# Designing a minibinder for a Cryobacterium HIT domain-containing protein

The target is a HIT domain-containing protein from Cryobacterium, with the sequence: MCHRVVTTLVVPKQHVKYLWDLHPDMAACLGVGLQRVARRLEDRLQPDGLTLFQSNRSAGWQTVFHAHFHLVPRSESDELVPSWTKRDGDYED

The binder starts as: QEERFESIFLQAADQFGDVIPGEVTDEDVDRSFDLSEEMAEEFERRLREGEDIEESIREVLKKFLEEAKGDSVYILLYMAPQQ

The two are predicted to dock like this:
Amino acid sequence: MCHRVVTTLVVPKQHVKYLWDLHPDMAACLGVGLQRVARRLEDRLQPDGLTLFQSNRSAGWQTVFHAHFHLVPRSESDELVPSWTKRDGDYED
Amino acid sequence: QEERFESIFLQAADQFGDVIPGEVTDEDVDRSFDLSEEMAEEFERRLREGEDIEESIREVLKKFLEEAKGDSVYILLYMAPQQ
């Protein structure tokens, strides 16, 4: 079955709410993990772009309080916008 | 669906305690991609058979979390069918 990747979550197994609470050793492992996932997405998908984002607290658009990272394959035509520029009706899925 | 899937996943992942950091290898990434594809296929099958969306999400994630062995991170791809 053929599937498209909508988003990728990379989630530290360390149970913390915010980026600044990560133990430095876990943050280092996470950085390598993000790089390896990003390389795999590039190799498999050759996307037009790749957006990495992470949110902290409600003002930073965090909605679940376990620190997590998104890697989102992008195309020139996908019309996705950064959360800080969202307007009514722009949000999908 | 995506937001509900992510929310349920992150809340379930929050139930695990801290682990000792370990290296994230290419093999871990490959395994995670394979598991994510299997999960997407199973989710689609359950929906085709008329199962409730939220229940289907919880069941496939339960299997994912049981099989996703790794050192430091969960890697979950949310995949949708192509046209």

All structures and effects described here are computed predictions, and none has been checked in the laboratory.

## The helices, strand and tail

I'm worried that swapping the binder's Asp14 to Ala and Phe33 to Leu might wreck binding. Should I be?

Yes, binding is predicted to worsen relative to the parent sequence, meaning the best design so far. In the first helix, Asp14 hydrogen-bonds to target His15 and His66, which alanine can only touch. In the second helix, Phe33 lies against target Arg40, Leu41 and Arg44, and leucine loses Leu41. Either swap could contribute.

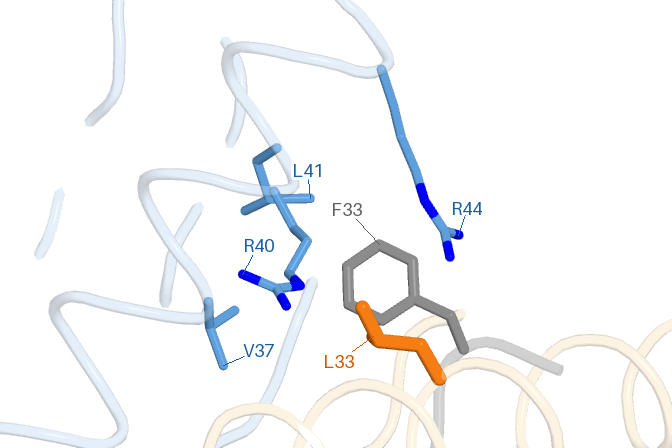
Phe33 to Leu beside target Arg40, Leu41 and Arg44, with the old side chain gray, the new one orange and target residues blue. Only one of the repeated predictions is pictured each time, with dashes for its possible hydrogen bonds; the discussion ignores those that don't recur across predictions.

Are Glu3 to Ala and Gln82 to Asn together a neutral change for binding?

Yes, the pair is predicted to be neutral. Position 3, in the first helix, has no lasting target contact either way. In the tail, Asn82 keeps the backbone pairing with target Cys2, trading contact with Arg4 for a hydrogen bond to the Met1 backbone.

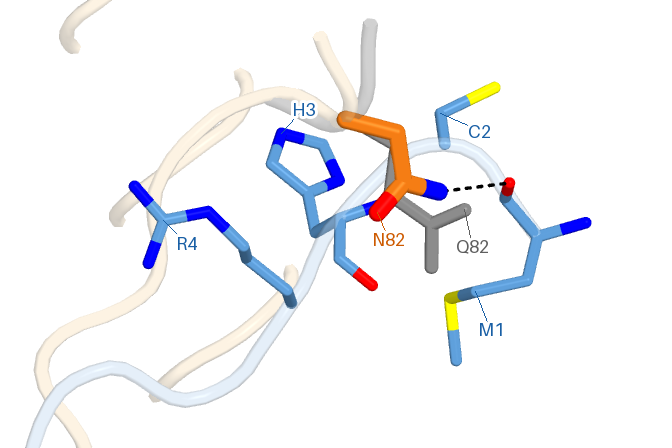
Gln82 to Asn near target Met1, Cys2, His3 and Arg4.

Suppose Leu76 to Tyr were introduced. What would happen to binding?

Probably little change, according to the prediction. This strand residue pairs with target Leu9 through its backbone, and tyrosine preserves that pairing without adding a contact.

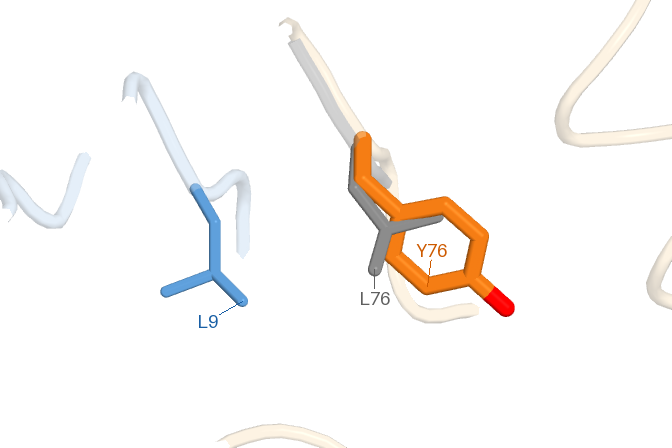
Leu76 to Tyr opposite target Leu9.

Can I order Asp14 to Ser with Glu37 to Arg without worrying about losing binding?

No, predicted binding drops. Ser14 still touches target His15 but loses the hydrogen bonds to it and His66. In the second helix, Glu37 only grazes target His3, whereas Arg37 puts a positive charge near target Arg44. Lost bonds and repulsion are both plausible causes.

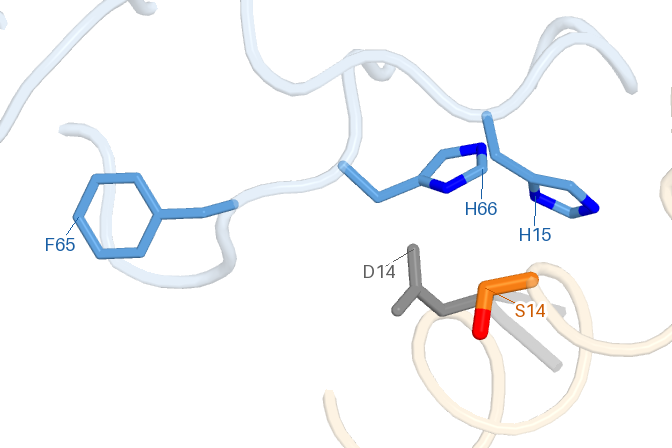
Asp14 to Ser beside target His15, Phe65 and His66.

## Around the target's histidines and arginines

What is the verdict on Phe16 to Gln: tighter, looser or the same?

Much tighter, the prediction says, so this mutant becomes the parent sequence. Phe16, in the loop after the first helix, hardly reaches target His15, while Gln16 hydrogen-bonds to it through its own backbone. Nearby, binder Asp14 shifts its side chain from His15 toward His66. Replacing a little-used hydrophobic ring with a polar group may let the loop settle more favorably.

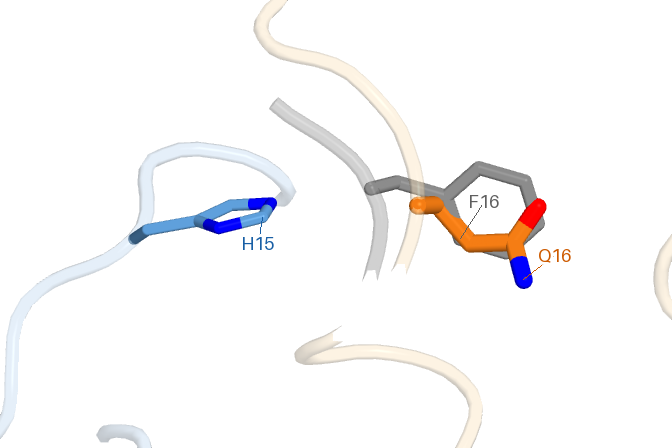
Phe16 to Gln next to target His15.

Should I worry that Asp30 to Glu might wreck binding?

No, it seems to leave predicted binding alone, and the parent sequence stays. Asp30, in the second helix, forms a salt bridge with target Arg40, whereas the longer glutamate simply rests against it. That particular bridge appears dispensable, at least while the negative charge remains.

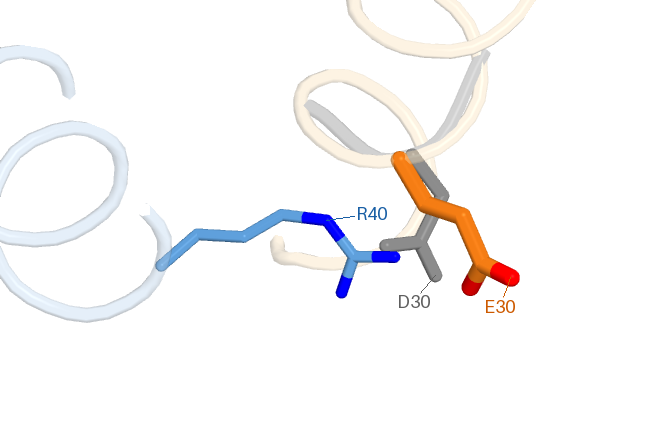
Asp30 to Glu facing target Arg40.

Is combining Asp18 to Glu with Met79 to Leu neutral for binding?

No, it is predicted to be beneficial, and both swaps join the parent sequence. Loop residue Asp18 only brushes target His15, but Glu18, one carbon longer, lies against Gln14 and His15 and hydrogen-bonds to the His15 backbone. On the strand, Leu79 keeps methionine's contacts with target His3 and Val5. The extra reach is an appealing explanation, though neither swap is tried alone.

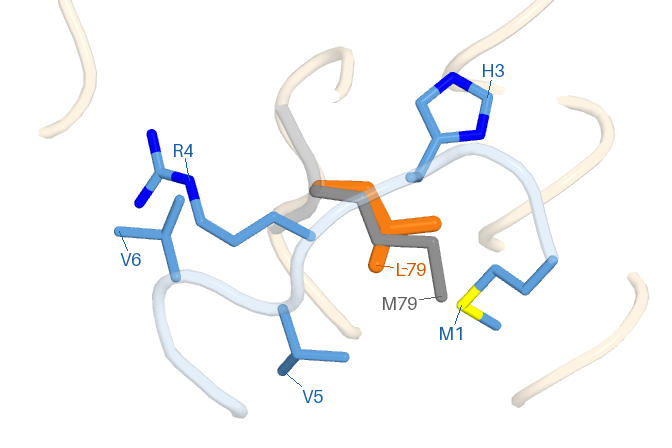
Met79 to Leu near target His3, Arg4 and Val5.

What would happen if Phe33 to Leu were introduced by itself?

Binding is expected to weaken. Phenylalanine spans target Arg40, Leu41 and Arg44, while leucine retains only Arg40. Leucine seems a poor fit for this stretch of target helix, which may also explain part of the earlier double mutant's decline.

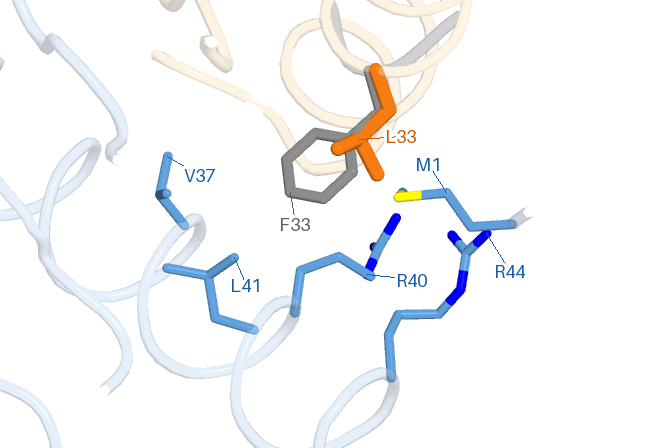
Phe33 to Leu beside target Val37, Arg40, Leu41 and Arg44.

## The connecting loops

Can I order Val19 to Trp without fear of losing binding?

Yes, predicted binding holds steady, though the swap is not kept. Valine in this loop touches target Lys13, and tryptophan adds Gln14, His23 and Met26. The site evidently has room, but covering more of it brings no clear gain.

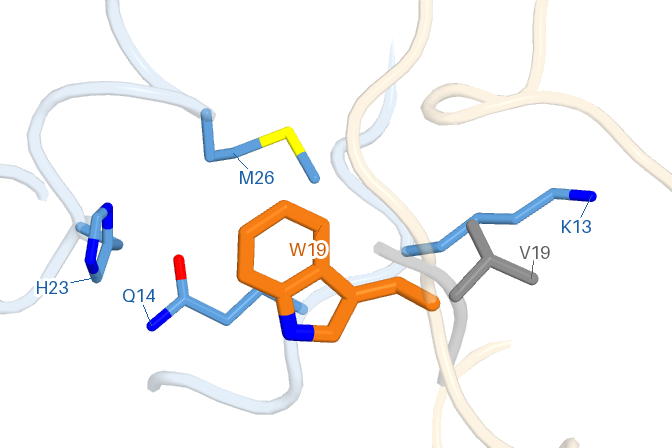
Val19 to Trp among target Lys13, Gln14, His23 and Met26.

Do Gln11 to Trp and Val24 to Glu make binding tighter, looser or the same?

Far looser by prediction, with no reliable bound arrangement. In the parent sequence, Gln11 in the first helix skims target Val64, while loop residue Val24 sits on target Gly33 and hydrogen-bonds to Arg36 through its backbone. A charge may be unwelcome in that close fit, but the bulky tryptophan could also be responsible.

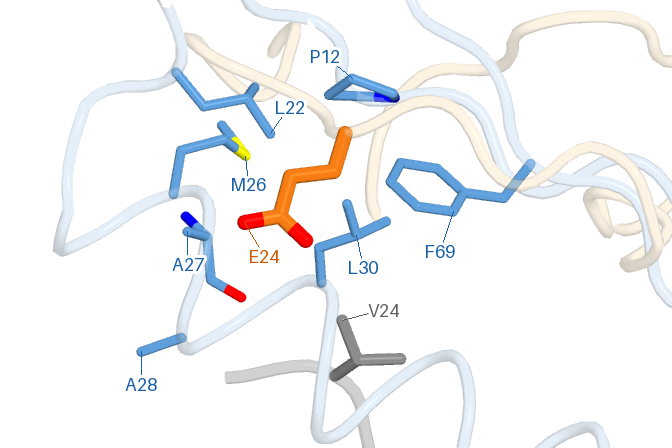
Val24 to Glu, with the mutant overlaid on the earlier design's pose, near target Pro12, Met26 and Leu30.

I'm worried about Phe33 to Leu together with Ser72 to Pro. Should I be?

Yes, binding is predicted to worsen sharply. Leu33 again loses target Leu41. Just before the strand, Pro72 keeps serine's backbone pairing with target Lys13 but touches Cys29 instead of Met26. The drop exceeds that for Leu33 alone, suggesting that rigid proline adds a cost, perhaps by straining the entry to the strand.

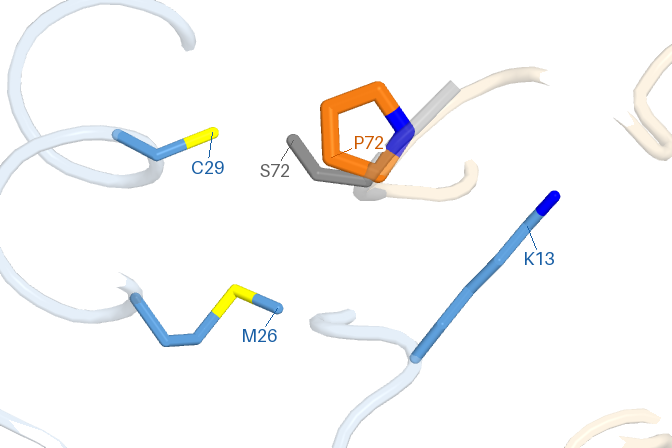
Ser72 to Pro near target Lys13, Met26 and Cys29.

Is Thr25 to Leu a neutral change?

No, it is predicted to be severely detrimental, and the binder finds no convincing pose. Thr25 makes only glancing contact with target Arg36, so contacts do not explain this. Threonine just before a helix often caps it with a hydrogen bond, which leucine's side chain cannot do, so the binder's own shape may suffer.

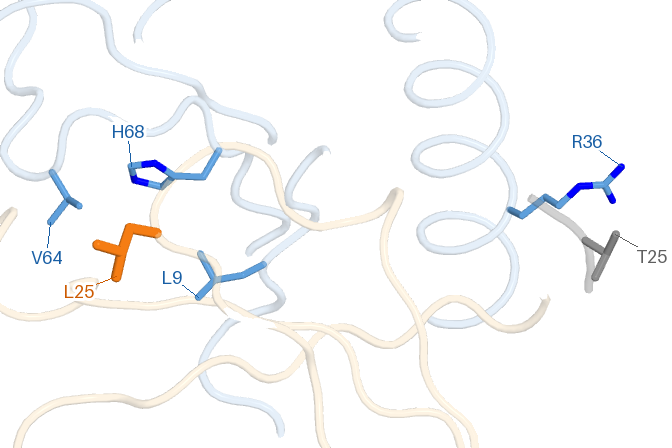
Thr25 to Leu, with the mutant overlaid on the earlier design's pose, and target Leu9, Arg36, Val64 and His68.

## Along the binder's helices

Suppose Glu2 to Ala and Gly22 to Ala were both introduced. What would follow?

Predicted binding would weaken. At the start of the first helix, alanine loses Glu2's faint contact with target Val6 and Thr7. Loop position 22 grazes target Cys29 either way. Elsewhere, the backbones of binder Asp14 and Gln16 lose their hydrogen bonds to target His15, so the effect may be indirect.

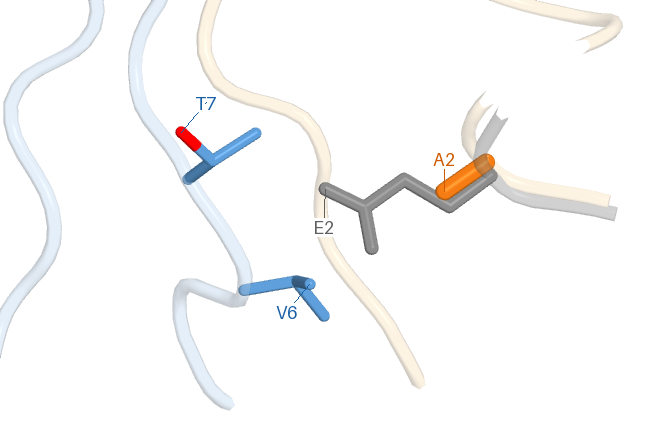
Glu2 to Ala near target Val6 and Thr7.

Can I order Glu2 to Gly alone without losing binding?

No, binding is expected to drop. The light contact with target Val6 and Thr7 disappears again, and binder Val73 loses touch with target Val11. These small changes do not fully explain the result, but both mutants lacking Glu2 fare worse, suggesting that it is worth keeping.

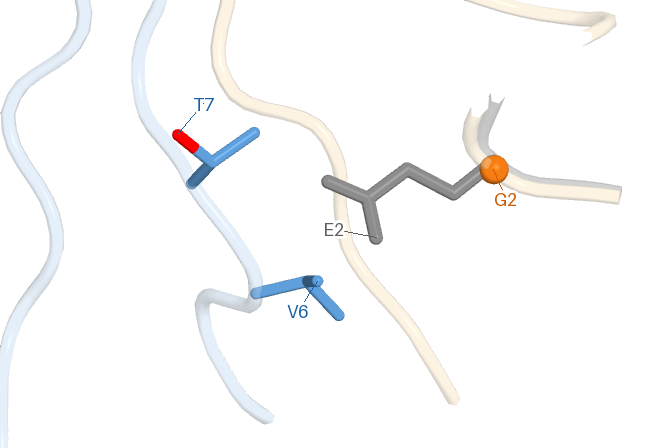
Glu2 to Gly near target Val6 and Thr7.

What is the verdict on Phe33 to Val?

About the same predicted binding, and the parent sequence stays. Valine loses target Leu41 and scarcely reaches Arg40 and Arg44, yet it avoids leucine's penalty. Lost contact alone therefore cannot explain the leucine result, and an aromatic ring is not essential here.

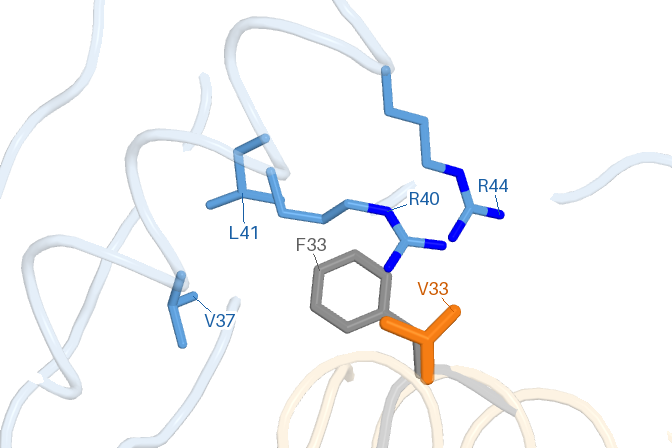
Phe33 to Val beside target Arg40, Leu41 and Arg44.

## The binder's strand

Should I be worried about Tyr74 to Trp?

Yes, binding is predicted to worsen. Tryptophan keeps tyrosine's backbone pairing with target Val11 and its contact with Lys13, and it also presses against Val11. Binder Phe9 meanwhile loses Val11, so the larger ring may be displacing a useful neighbor.

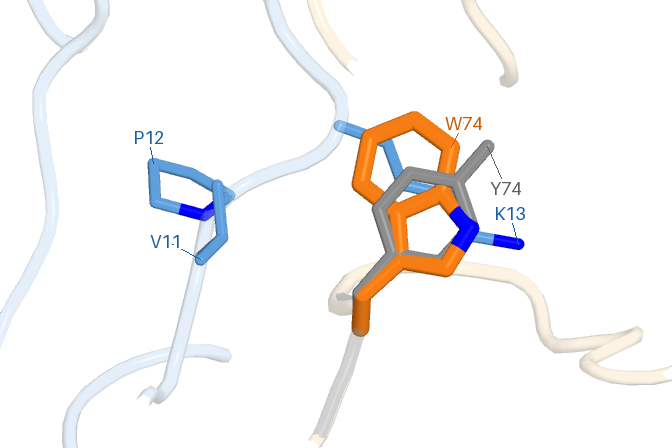
Tyr74 to Trp beside target Val11, Pro12 and Lys13.

Is Ile75 to Val neutral as far as binding goes?

No, it is predicted to be detrimental. Valine keeps isoleucine's contact with target Val37 and adds Val10, so the contacts offer no obvious cause. With one carbon fewer, it may fill this hydrophobic space less completely.

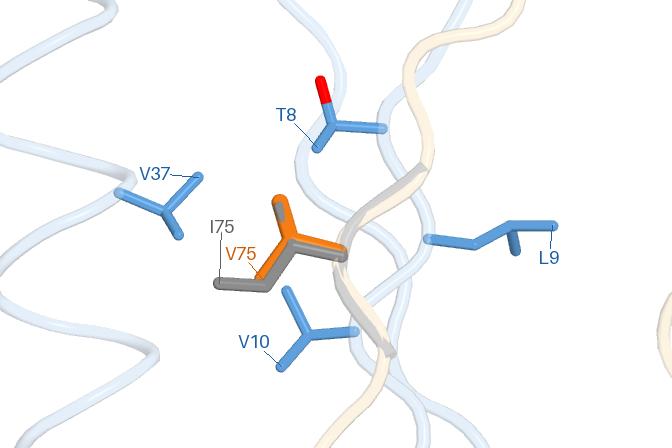
Ile75 to Val near target Val10 and Val37.

Suppose Glu18 to Tyr and Val73 to Tyr were introduced together. What would happen?

Binding is expected to weaken greatly. Tyr18 gives up glutamate's hold on target Gln14 and His15 and merely brushes Lys13. Val73 nestles among target Val10, Val11 and Leu30. Tyr73 loses Val10, reaches Pro12, Met26 and Cys29, and hydrogen-bonds to the Met26 and Leu30 backbones. Crowding there, the lost loop contacts, or both may outweigh these additions.

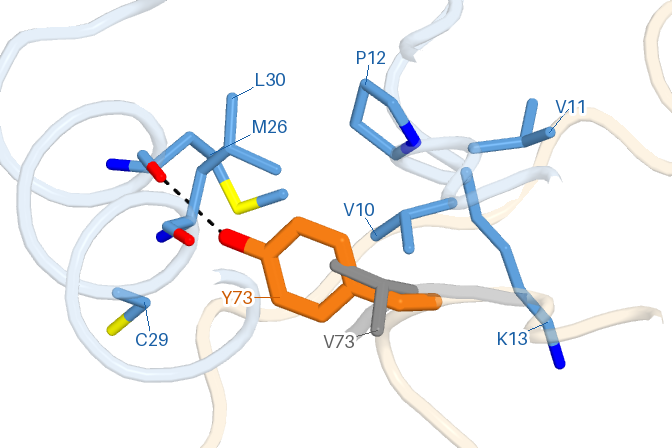
Val73 to Tyr among target Val10, Val11, Pro12, Met26, Cys29 and Leu30.

Can I order Ala13 to Ser with Leu76 to Arg without worrying about binding?

No, predicted binding falls steeply, and no dependable pose emerges. In the parent sequence, Ala13 in the first helix lightly touches target His15 and His66, and Leu76 pairs with the target Leu9 backbone. Since tyrosine is tolerated at position 76, arginine's charge is a likelier problem than its size, although serine could also unsettle the helix.

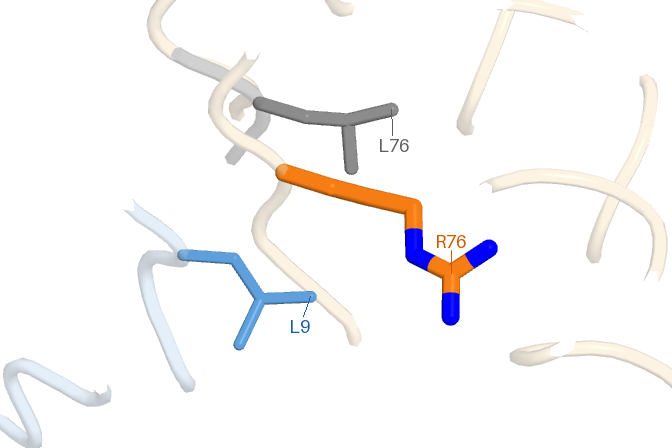
Leu76 to Arg opposite target Leu9.

## The whole interface

The best design carries Phe16 to Gln, Asp18 to Glu and Met79 to Leu, and is predicted to bind far better than the starting design, in a confidently modelled pose.

Its sequence is: QEERFESIFLQAADQQGEVIPGEVTDEDVDRSFDLSEEMAEEFERRLREGEDIEESIREVLKKFLEEAKGDSVYILLYLAPQQ

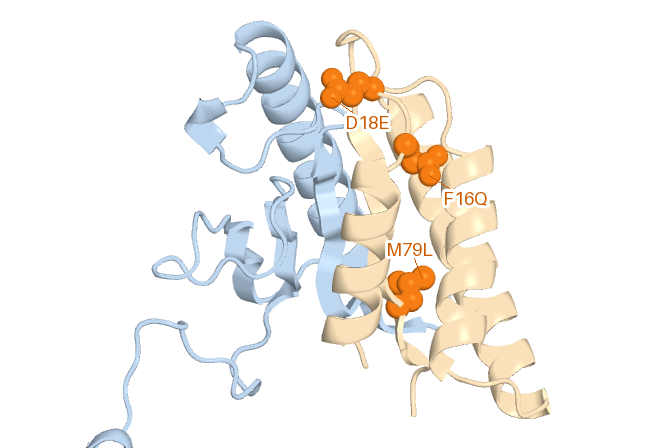
The final complex, with the target pale blue, the binder pale orange and the side chains that differ from the start as orange spheres.

What does this target want from a binder?

The predictions favor a binder whose residues 72 to 82 pair backbone to backbone with target residues 2 to 13. Along that strand they favor compact hydrophobic Val73 and Ile75, Tyr74 over tryptophan, and leucine or tyrosine at 76. Binder Phe9 and Leu10 add hydrophobic cover over target Leu9, Val11 and Val64.

Around target His15 and His66, the models favor polar residues: Asp14, Glu18 and especially Gln16, the one swap that helps on its own. Binder Glu23, Asp26 and Asp30 meet target Arg36 and Arg40 with negative charge, while position 33 accepts phenylalanine or valine.

The predictions argue against leucine at 25 or 33 and against removing Glu2. Proline at 72, tyrosine at 18 or 73, arginine at 37 or 76, tryptophan at 11, serine at 13 and glutamate at 24 are also suspect, though each appears only alongside another swap.